# Nanobody design review: CPXCG motif-containing cysteine-rich protein

The target is a CPXCG motif-containing cysteine-rich protein from Bdellovibrio.

Target sequence: MDYKVICPHCREKFAMTLYHEDGDDQEFIYDCEVCCHPIAIQAHWDQEHRRFSLNVGRGDGYDEMPI

Starting nanobody, numbered sequentially along the chain: QVQLVESGGGLVQPGGSLRLSCAASGSTISDNANGWYRQAPGKQRELVAHINIFGSIYYADSVKGRFTISRDNAKNTVYLQMNSLKPEDTAVYYCNEARYDPGRGIYYLTGGKASWGQGTQVTVSS

Predicted starting complex, target first:
Amino acid sequence: MDYKVICPHCREKFAMTLYHEDGDDQEFIYDCEVCCHPIAIQAHWDQEHRRFSLNVGRGDGYDEMPI
Amino acid sequence: QVQLVESGGGLVQPGGSLRLSCAASGSTISDNANGWYRQAPGKQRELVAHINIFGSIYYADSVKGRFTISRDNAKNTVYLQMNSLKPEDTAVYYCNEARYDPGRGIYYLTGGKASWGQGTQVTVSS
Repeated sequence: MDYKVICPHCREKFAMTLYHEDGDDQEFIYDCEVCCHPIAIQAHWDQEHRRFSLNVGRGDGYDEMPI
Repeated sequence: QVQLVESGGGLVQPGGSLRLSCAASGSTISDNANGWYRQAPGKQRELVAHINIFGSIYYADSVKGRFTISRDNAKNTVYLQMNSLKPEDTAVYYCNEARYDPGRGIYYLTGGKASWGQGTQVTVSS
């Protein structure tokens, strides 16, 4: 399932695929393809809507993303 | 099994320096991404410094110019040199090793593909 992510460093948008098979709670780093800075992503499975809820940040805090 | 052991923390006055060490066993540090994170009481853990598998280095804005991440491949050890320390640098510092997934372009921070040390306390106080 694809999710739109906004880089917290340069504001560029990209798509990210998440798999529920990898767990209800996932945390990882993705290097921005434009500015090359690390993006910290926390993904939590929202059972009610049957999709992930993402928190995206620079690693010193997270901005909540709208669905 | 990967184990990471931090050392080098302690009590230091403002303006002082410390060098943190993260000794790895069960892995080769240059095959993975390495990072330093810190967590102060009542706050979320934050990224301090990160080396990706291509050797690119990132520093948080709050430490840029004061902290330096480095590796010694012969000792399988990652370092954080912290200079010009401030009271706001007070935290427990954690090193990690994050495996890269080339198919997805991600570095794991949780699960069996991530390893974390137990942490070392750094206290900057007069």

All structures and changes in binding described here are computed predictions, with no measurement to confirm them.

## CDR2 and the CDR3 strand pairing

The first candidate, S56Y in CDR2, is predicted to leave binding about the same. Neither serine nor tyrosine keeps a steady hold on the target, although binder Arg104 loses its packing against target Tyr19. The starting design remains the template, the best design so far.

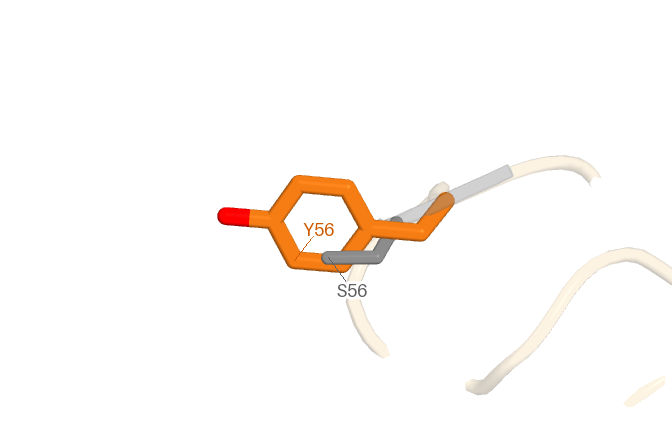
S56Y, with no target residue near enough to draw; close-ups show old side chains in gray, new ones in orange and target residues in blue. Throughout, dashed lines are the polar contacts of just the one model drawn; only those that persist from model to model count as bonds in the text.

T110N in CDR3 is predicted to improve binding. Threonine packs against target Glu27 and hydrogen-bonds to its backbone. Asparagine keeps these contacts, adds a bond to the backbone of target Asp25 and rests against Gln26, so its longer amide probably secures more of this strand. Binder Arg104 also trades target Thr17 and Tyr19 for Gln26. This candidate becomes the template.

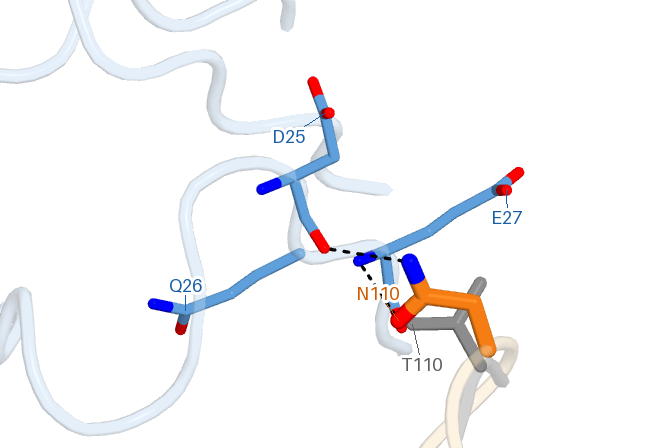
T110N beside target Asp25, Gln26 and Glu27.

With L109F, the nanobody is far less likely to bind, by the model. Leucine pairs its backbone with target Glu27 and lies across Glu27, Phe28 and Ile29. The variant yields no reliable complex, suggesting that a rigid aromatic ring fits poorly here. Leucine stays.

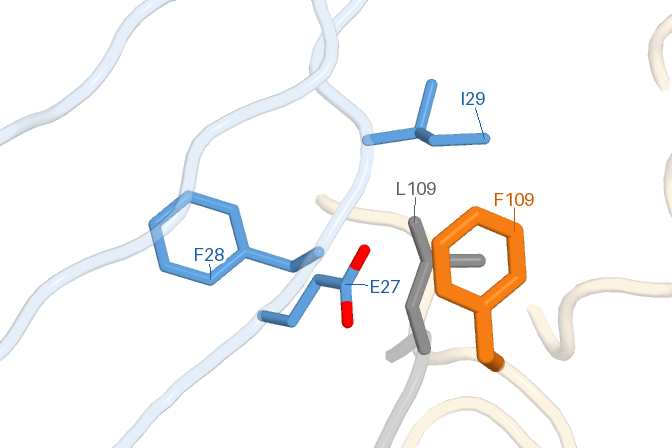
L109F with target Glu27, Phe28 and Ile29.

Y107E is predicted to be very harmful. Tyrosine covers target Ile29 while the two backbones hydrogen-bond. With glutamate, the model cannot place the nanobody confidently. A carboxylate is plausibly a poor cover for that hydrophobic side chain, especially near target Asp31, and the swap is dropped.

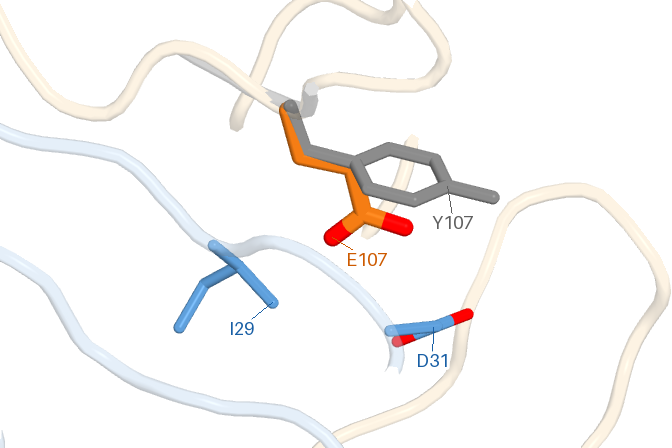
Y107E near target Ile29 and Asp31.

In CDR2, N52H is predicted to impair binding severely. Asparagine hydrogen-bonds to target Asp31, whereas the histidine variant has no dependable bound structure. The larger ring may be unable to reproduce the amide's geometry. The template keeps Asn52.

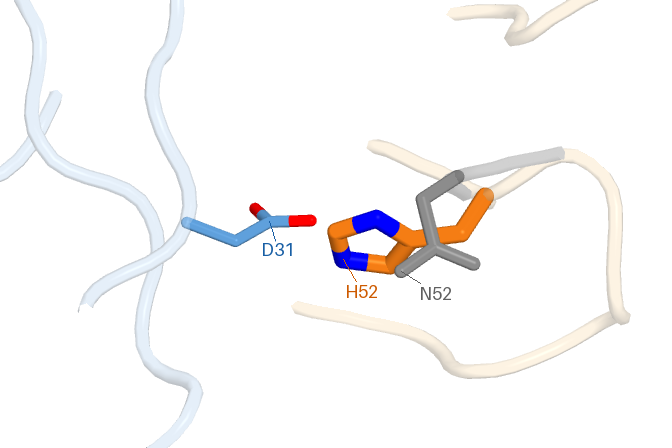
N52H next to target Asp31.

## Around target Pro38 and Phe28

Y58L+Y108P+G111R is predicted to be helpful. The nanobody shifts on the target: binder Tyr58 lies against target His9, His37 and Pro38, while its replacement, Leu58, meets Pro38, Ala40 and Arg58. In CDR3, position 108 only grazes target Glu27 and Phe28 before and after, and position 111 has no steady partner in either form.

Binder Asn52 gains packing against target Asp31 and a hydrogen bond to the Cys36 backbone, and the backbone of binder Ile57 bonds to target His37. Meanwhile, binder Glu46, Leu47 and Asn110 lose contacts with target Asp60, Gly59 and Gln26, respectively. No single swap can take the credit from this comparison, and all three enter the template.

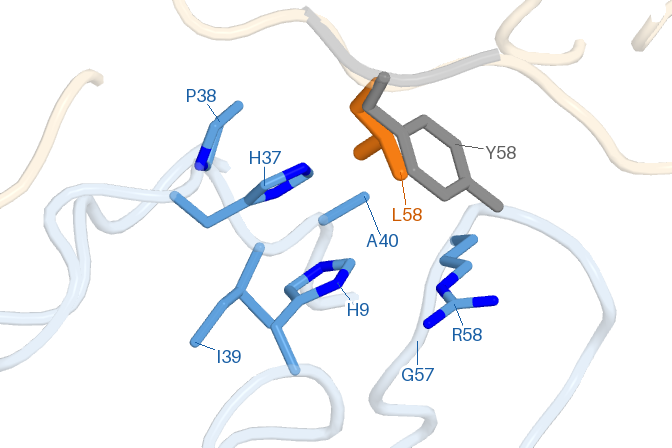
Y58L, with the old binder laid onto the new pose, among target residues including His9, His37, Pro38, Ala40 and Arg58.

L58P makes binding much less likely, by the model. The nanobody shifts again, and position 58 leaves target Ala40 and Arg58 for Cys36 and His37, retaining Pro38. Binder Asn52 and Ile57 lose their recent gains, which added contacts from Leu47 and Asn110 apparently cannot offset. Proline's constrained backbone may distort this stretch of CDR2. Leu58 is retained.

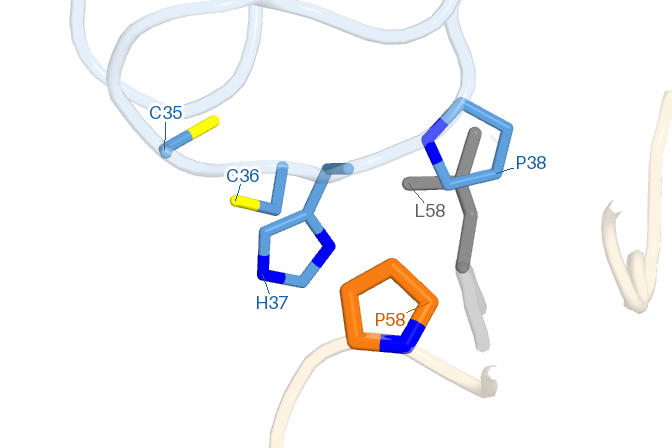
L58P, with the old binder laid onto the new pose, beside target Cys35, Cys36, His37 and Pro38.

The CDR3 swap I106M is predicted to improve binding. Both side chains rest against target Phe28, and binder Ile57 loses its bond to target His37, so the contacts do not explain the gain. An unbranched, flexible chain may settle more easily against the ring. Met106 is carried forward.

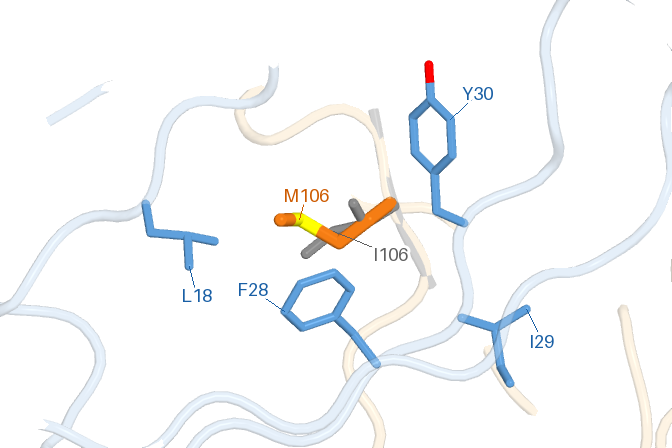
I106M among target Leu18, Phe28, Ile29 and Tyr30.

## The CDR1 and CDR2 margins

D31L, in the binder's CDR1, is predicted to be harmless but brings no advantage. Neither residue steadily touches the target, which probably accounts for the indifference. Elsewhere, binder Arg111 meets target Asp22, and binder Asp61 approaches the like-charged target Asp60. The template is unchanged.

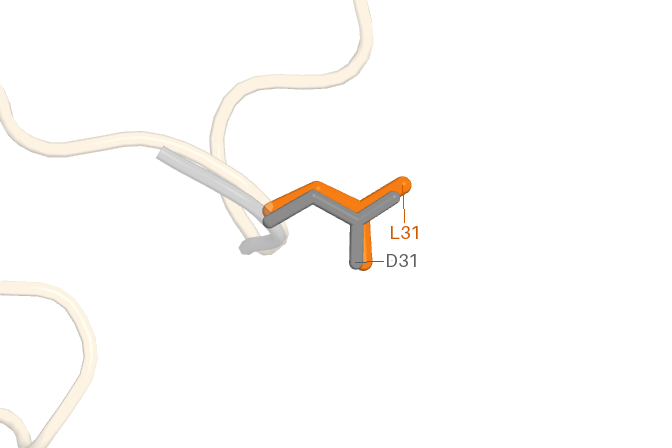
D31L on the binder, with no target residue close enough to draw.

S56Y, tried on the current template, again makes little difference to predicted binding. Serine now touches target His37, and tyrosine extends that contact to Cys36. The additional packing seems to be worth little, so serine remains.

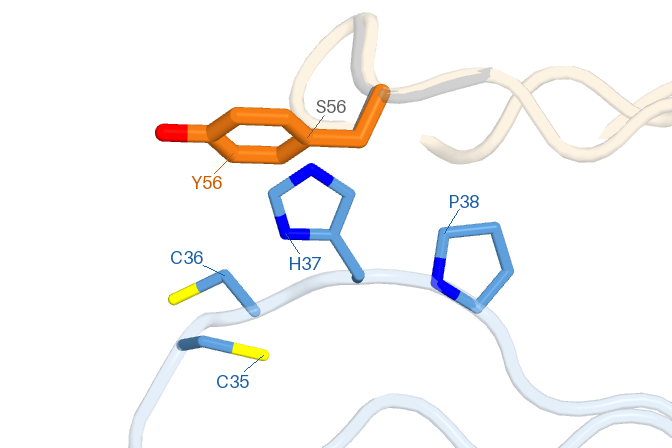
S56Y alongside target Cys35, Cys36, His37 and Pro38.

## CDR3 and the acidic patch

P108Y+L109R+N110T is predicted to impair binding greatly. In the template, Pro108 skims target Glu27 and Phe28, Leu109 covers Glu27 through Ile29, and Asn110 bonds to the Asp25 and Glu27 backbones. The variant gives no trustworthy complex. Placing a charge at the leucine's packing site is a plausible cause, but the swaps cannot be separated here. None is kept.

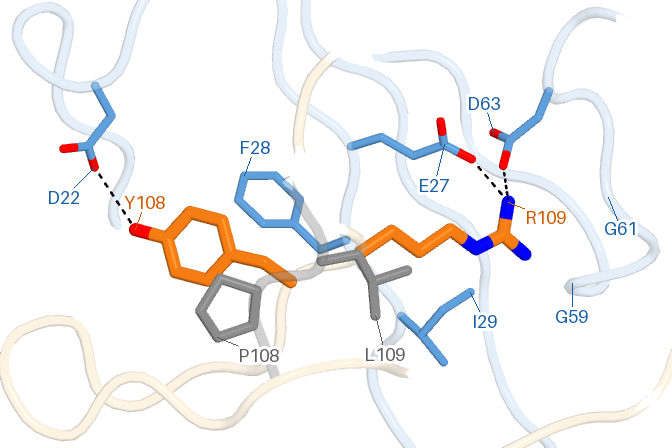
P108Y+L109R with target residues including Asp22, Glu27, Phe28 and Ile29.

The model rates P108E as very harmful. Glutamate packs against target Phe28, which proline only brushes. Binder Arg104 loses target Tyr19 and its salt bridge to Glu21, turning to Thr17 and Phe28, while binder Met106 reaches target Phe14. Losing proline's rigidity may rearrange the loop, and a negative charge near target Glu27 could add to the cost. Pro108 stays.

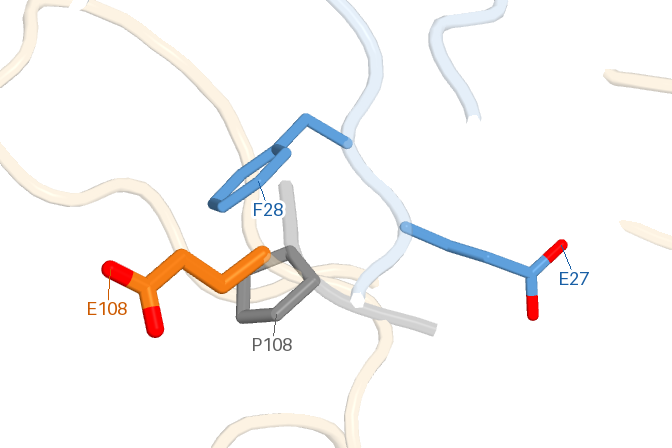
P108E beside target Glu27 and Phe28.

R104K is predicted to impair binding. Arginine lies against target Tyr19 and forms salt bridges with Glu21 and Asp22. Lysine keeps only the Asp22 bridge, though binder Leu58 picks up target Ile39. Arginine's broad, flat guanidinium appears to span this patch better than a single amino group, and the template keeps it.

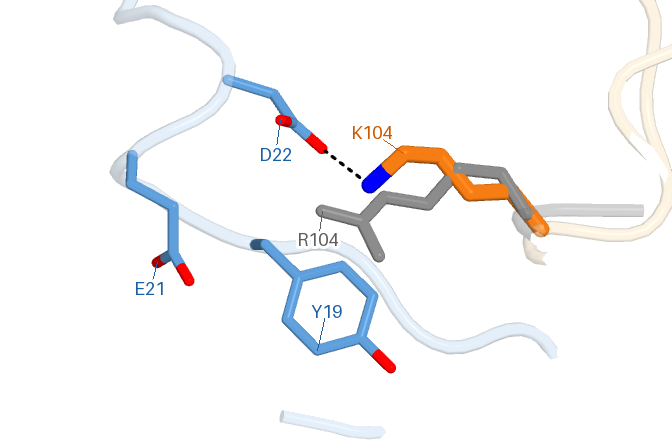
R104K with target Tyr19, Glu21 and Asp22.

## Along the target strand, from Ile29 to the acidic loop

H50L in CDR2 is predicted to be neutral. Histidine and leucine both sit against target Ile29 and Pro38, suggesting that either uncharged side chain can cover this nonpolar spot. Binder Phe54 gains contact with target Asp31 without evident benefit. His50 remains.

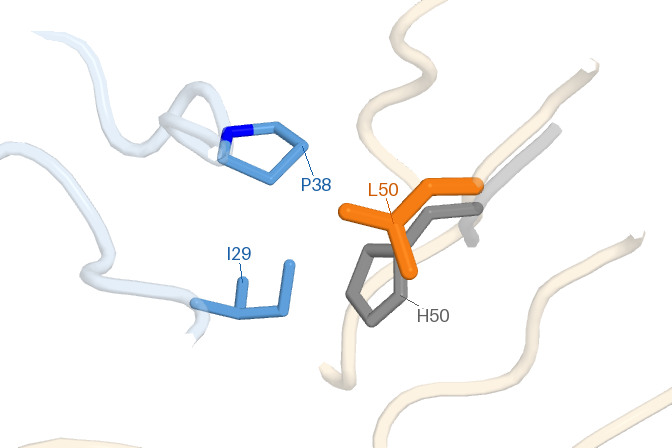
H50L next to target Ile29 and Pro38.

With R111H in CDR3, the nanobody is about as likely to bind, by the model. In this template, arginine hydrogen-bonds to the backbone of target Asp22 and touches Gly23. Histidine bonds to the Asp25 backbone instead, apparently an even trade. The swap is not adopted.

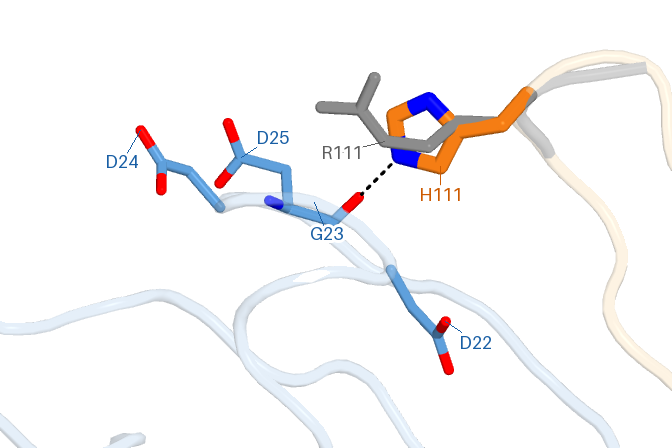
R111H near target Asp22, Gly23, Asp24 and Asp25.

H50E is predicted to impair binding sharply. Histidine covers target Ile29 and Pro38, but no convincing complex emerges with glutamate. Since leucine is tolerated here, the likely problem is burying a negative charge against nonpolar side chains. The template stands.

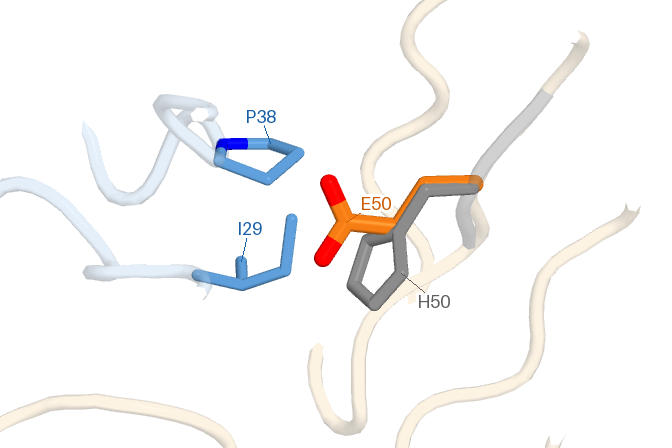
H50E, with the variant laid onto the earlier design's pose, beside target Ile29 and Pro38.

On its own, P108Y is predicted to be harmful. Tyrosine makes more contact than proline, hydrogen-bonding to target Asp22 and packing against Phe28. Binder Met106 also reaches target Met16, while binder Asp61 comes near the like charge of target Asp60. Both tyrosine and glutamate touch more yet fare worse, which suggests that proline's value lies in shaping CDR3. It is retained.

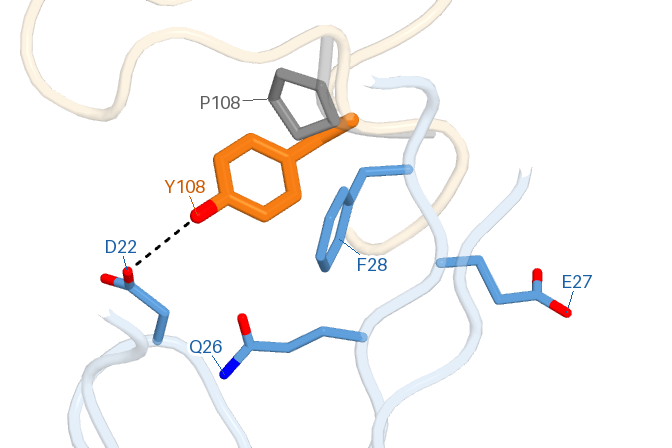
P108Y among target Asp22, Gln26, Glu27 and Phe28.

M106R is predicted to be harmless, with no clear gain. Arginine preserves the packing against target Phe28 and adds a hydrogen bond to the Thr17 backbone. Its long, unbranched stem may serve much as methionine does. Met106 stays in the template.

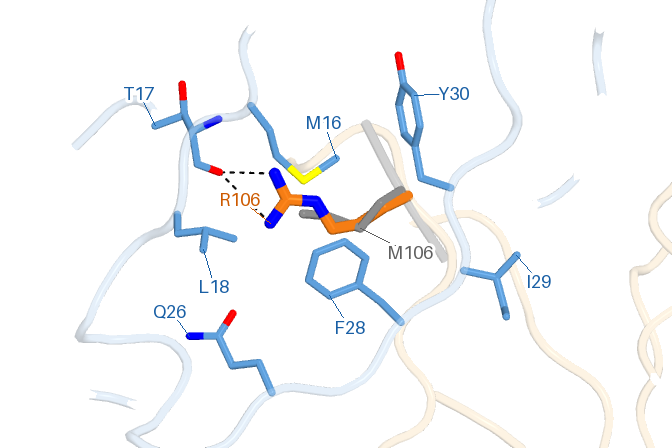
M106R with target residues including Thr17, Leu18, Phe28 and Tyr30.

## The whole interface

The best design carries Y58L+I106M+Y108P+T110N+G111R. By the model, it is far more likely to bind than the starting nanobody, and its interface is predicted with confidence.

Final sequence: QVQLVESGGGLVQPGGSLRLSCAASGSTISDNANGWYRQAPGKQRELVAHINIFGSILYADSVKGRFTISRDNAKNTVYLQMNSLKPEDTAVYYCNEARYDPGRGMYPLNRGKASWGQGTQVTVSS

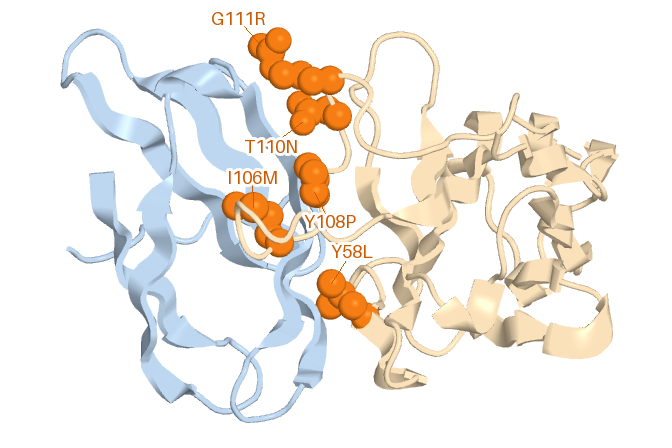
The final complex, with the target in pale blue, the binder in pale orange and side chains that differ from the start as orange spheres.

The predictions favor a CDR3 that pairs with the target strand from Asp25 to Ile29. On the binder, this means Tyr107 and Leu109 for backbone pairing and hydrophobic cover, an asparagine amide at 110, and proline at 108, probably for loop shape. A long, unbranched side chain at 106 suits target Phe28, and arginine at 104 suits target Tyr19, Glu21 and Asp22.

In CDR2, they favor Asn52 against target Asp31, histidine or leucine at 50 over target Ile29 and Pro38, and Leu58 beside target Pro38 and Ala40, although leucine's advantage over tyrosine is never isolated. Binder positions 31, 56 and 111 tolerate the alternatives tried on the later template, without predicted gain.

The changes to avoid, by the model, are glutamate at binder positions 50, 107 or 108, phenylalanine at 109, histidine at 52, proline at 58, lysine at 104 and a return to tyrosine at 108, despite the contacts it adds.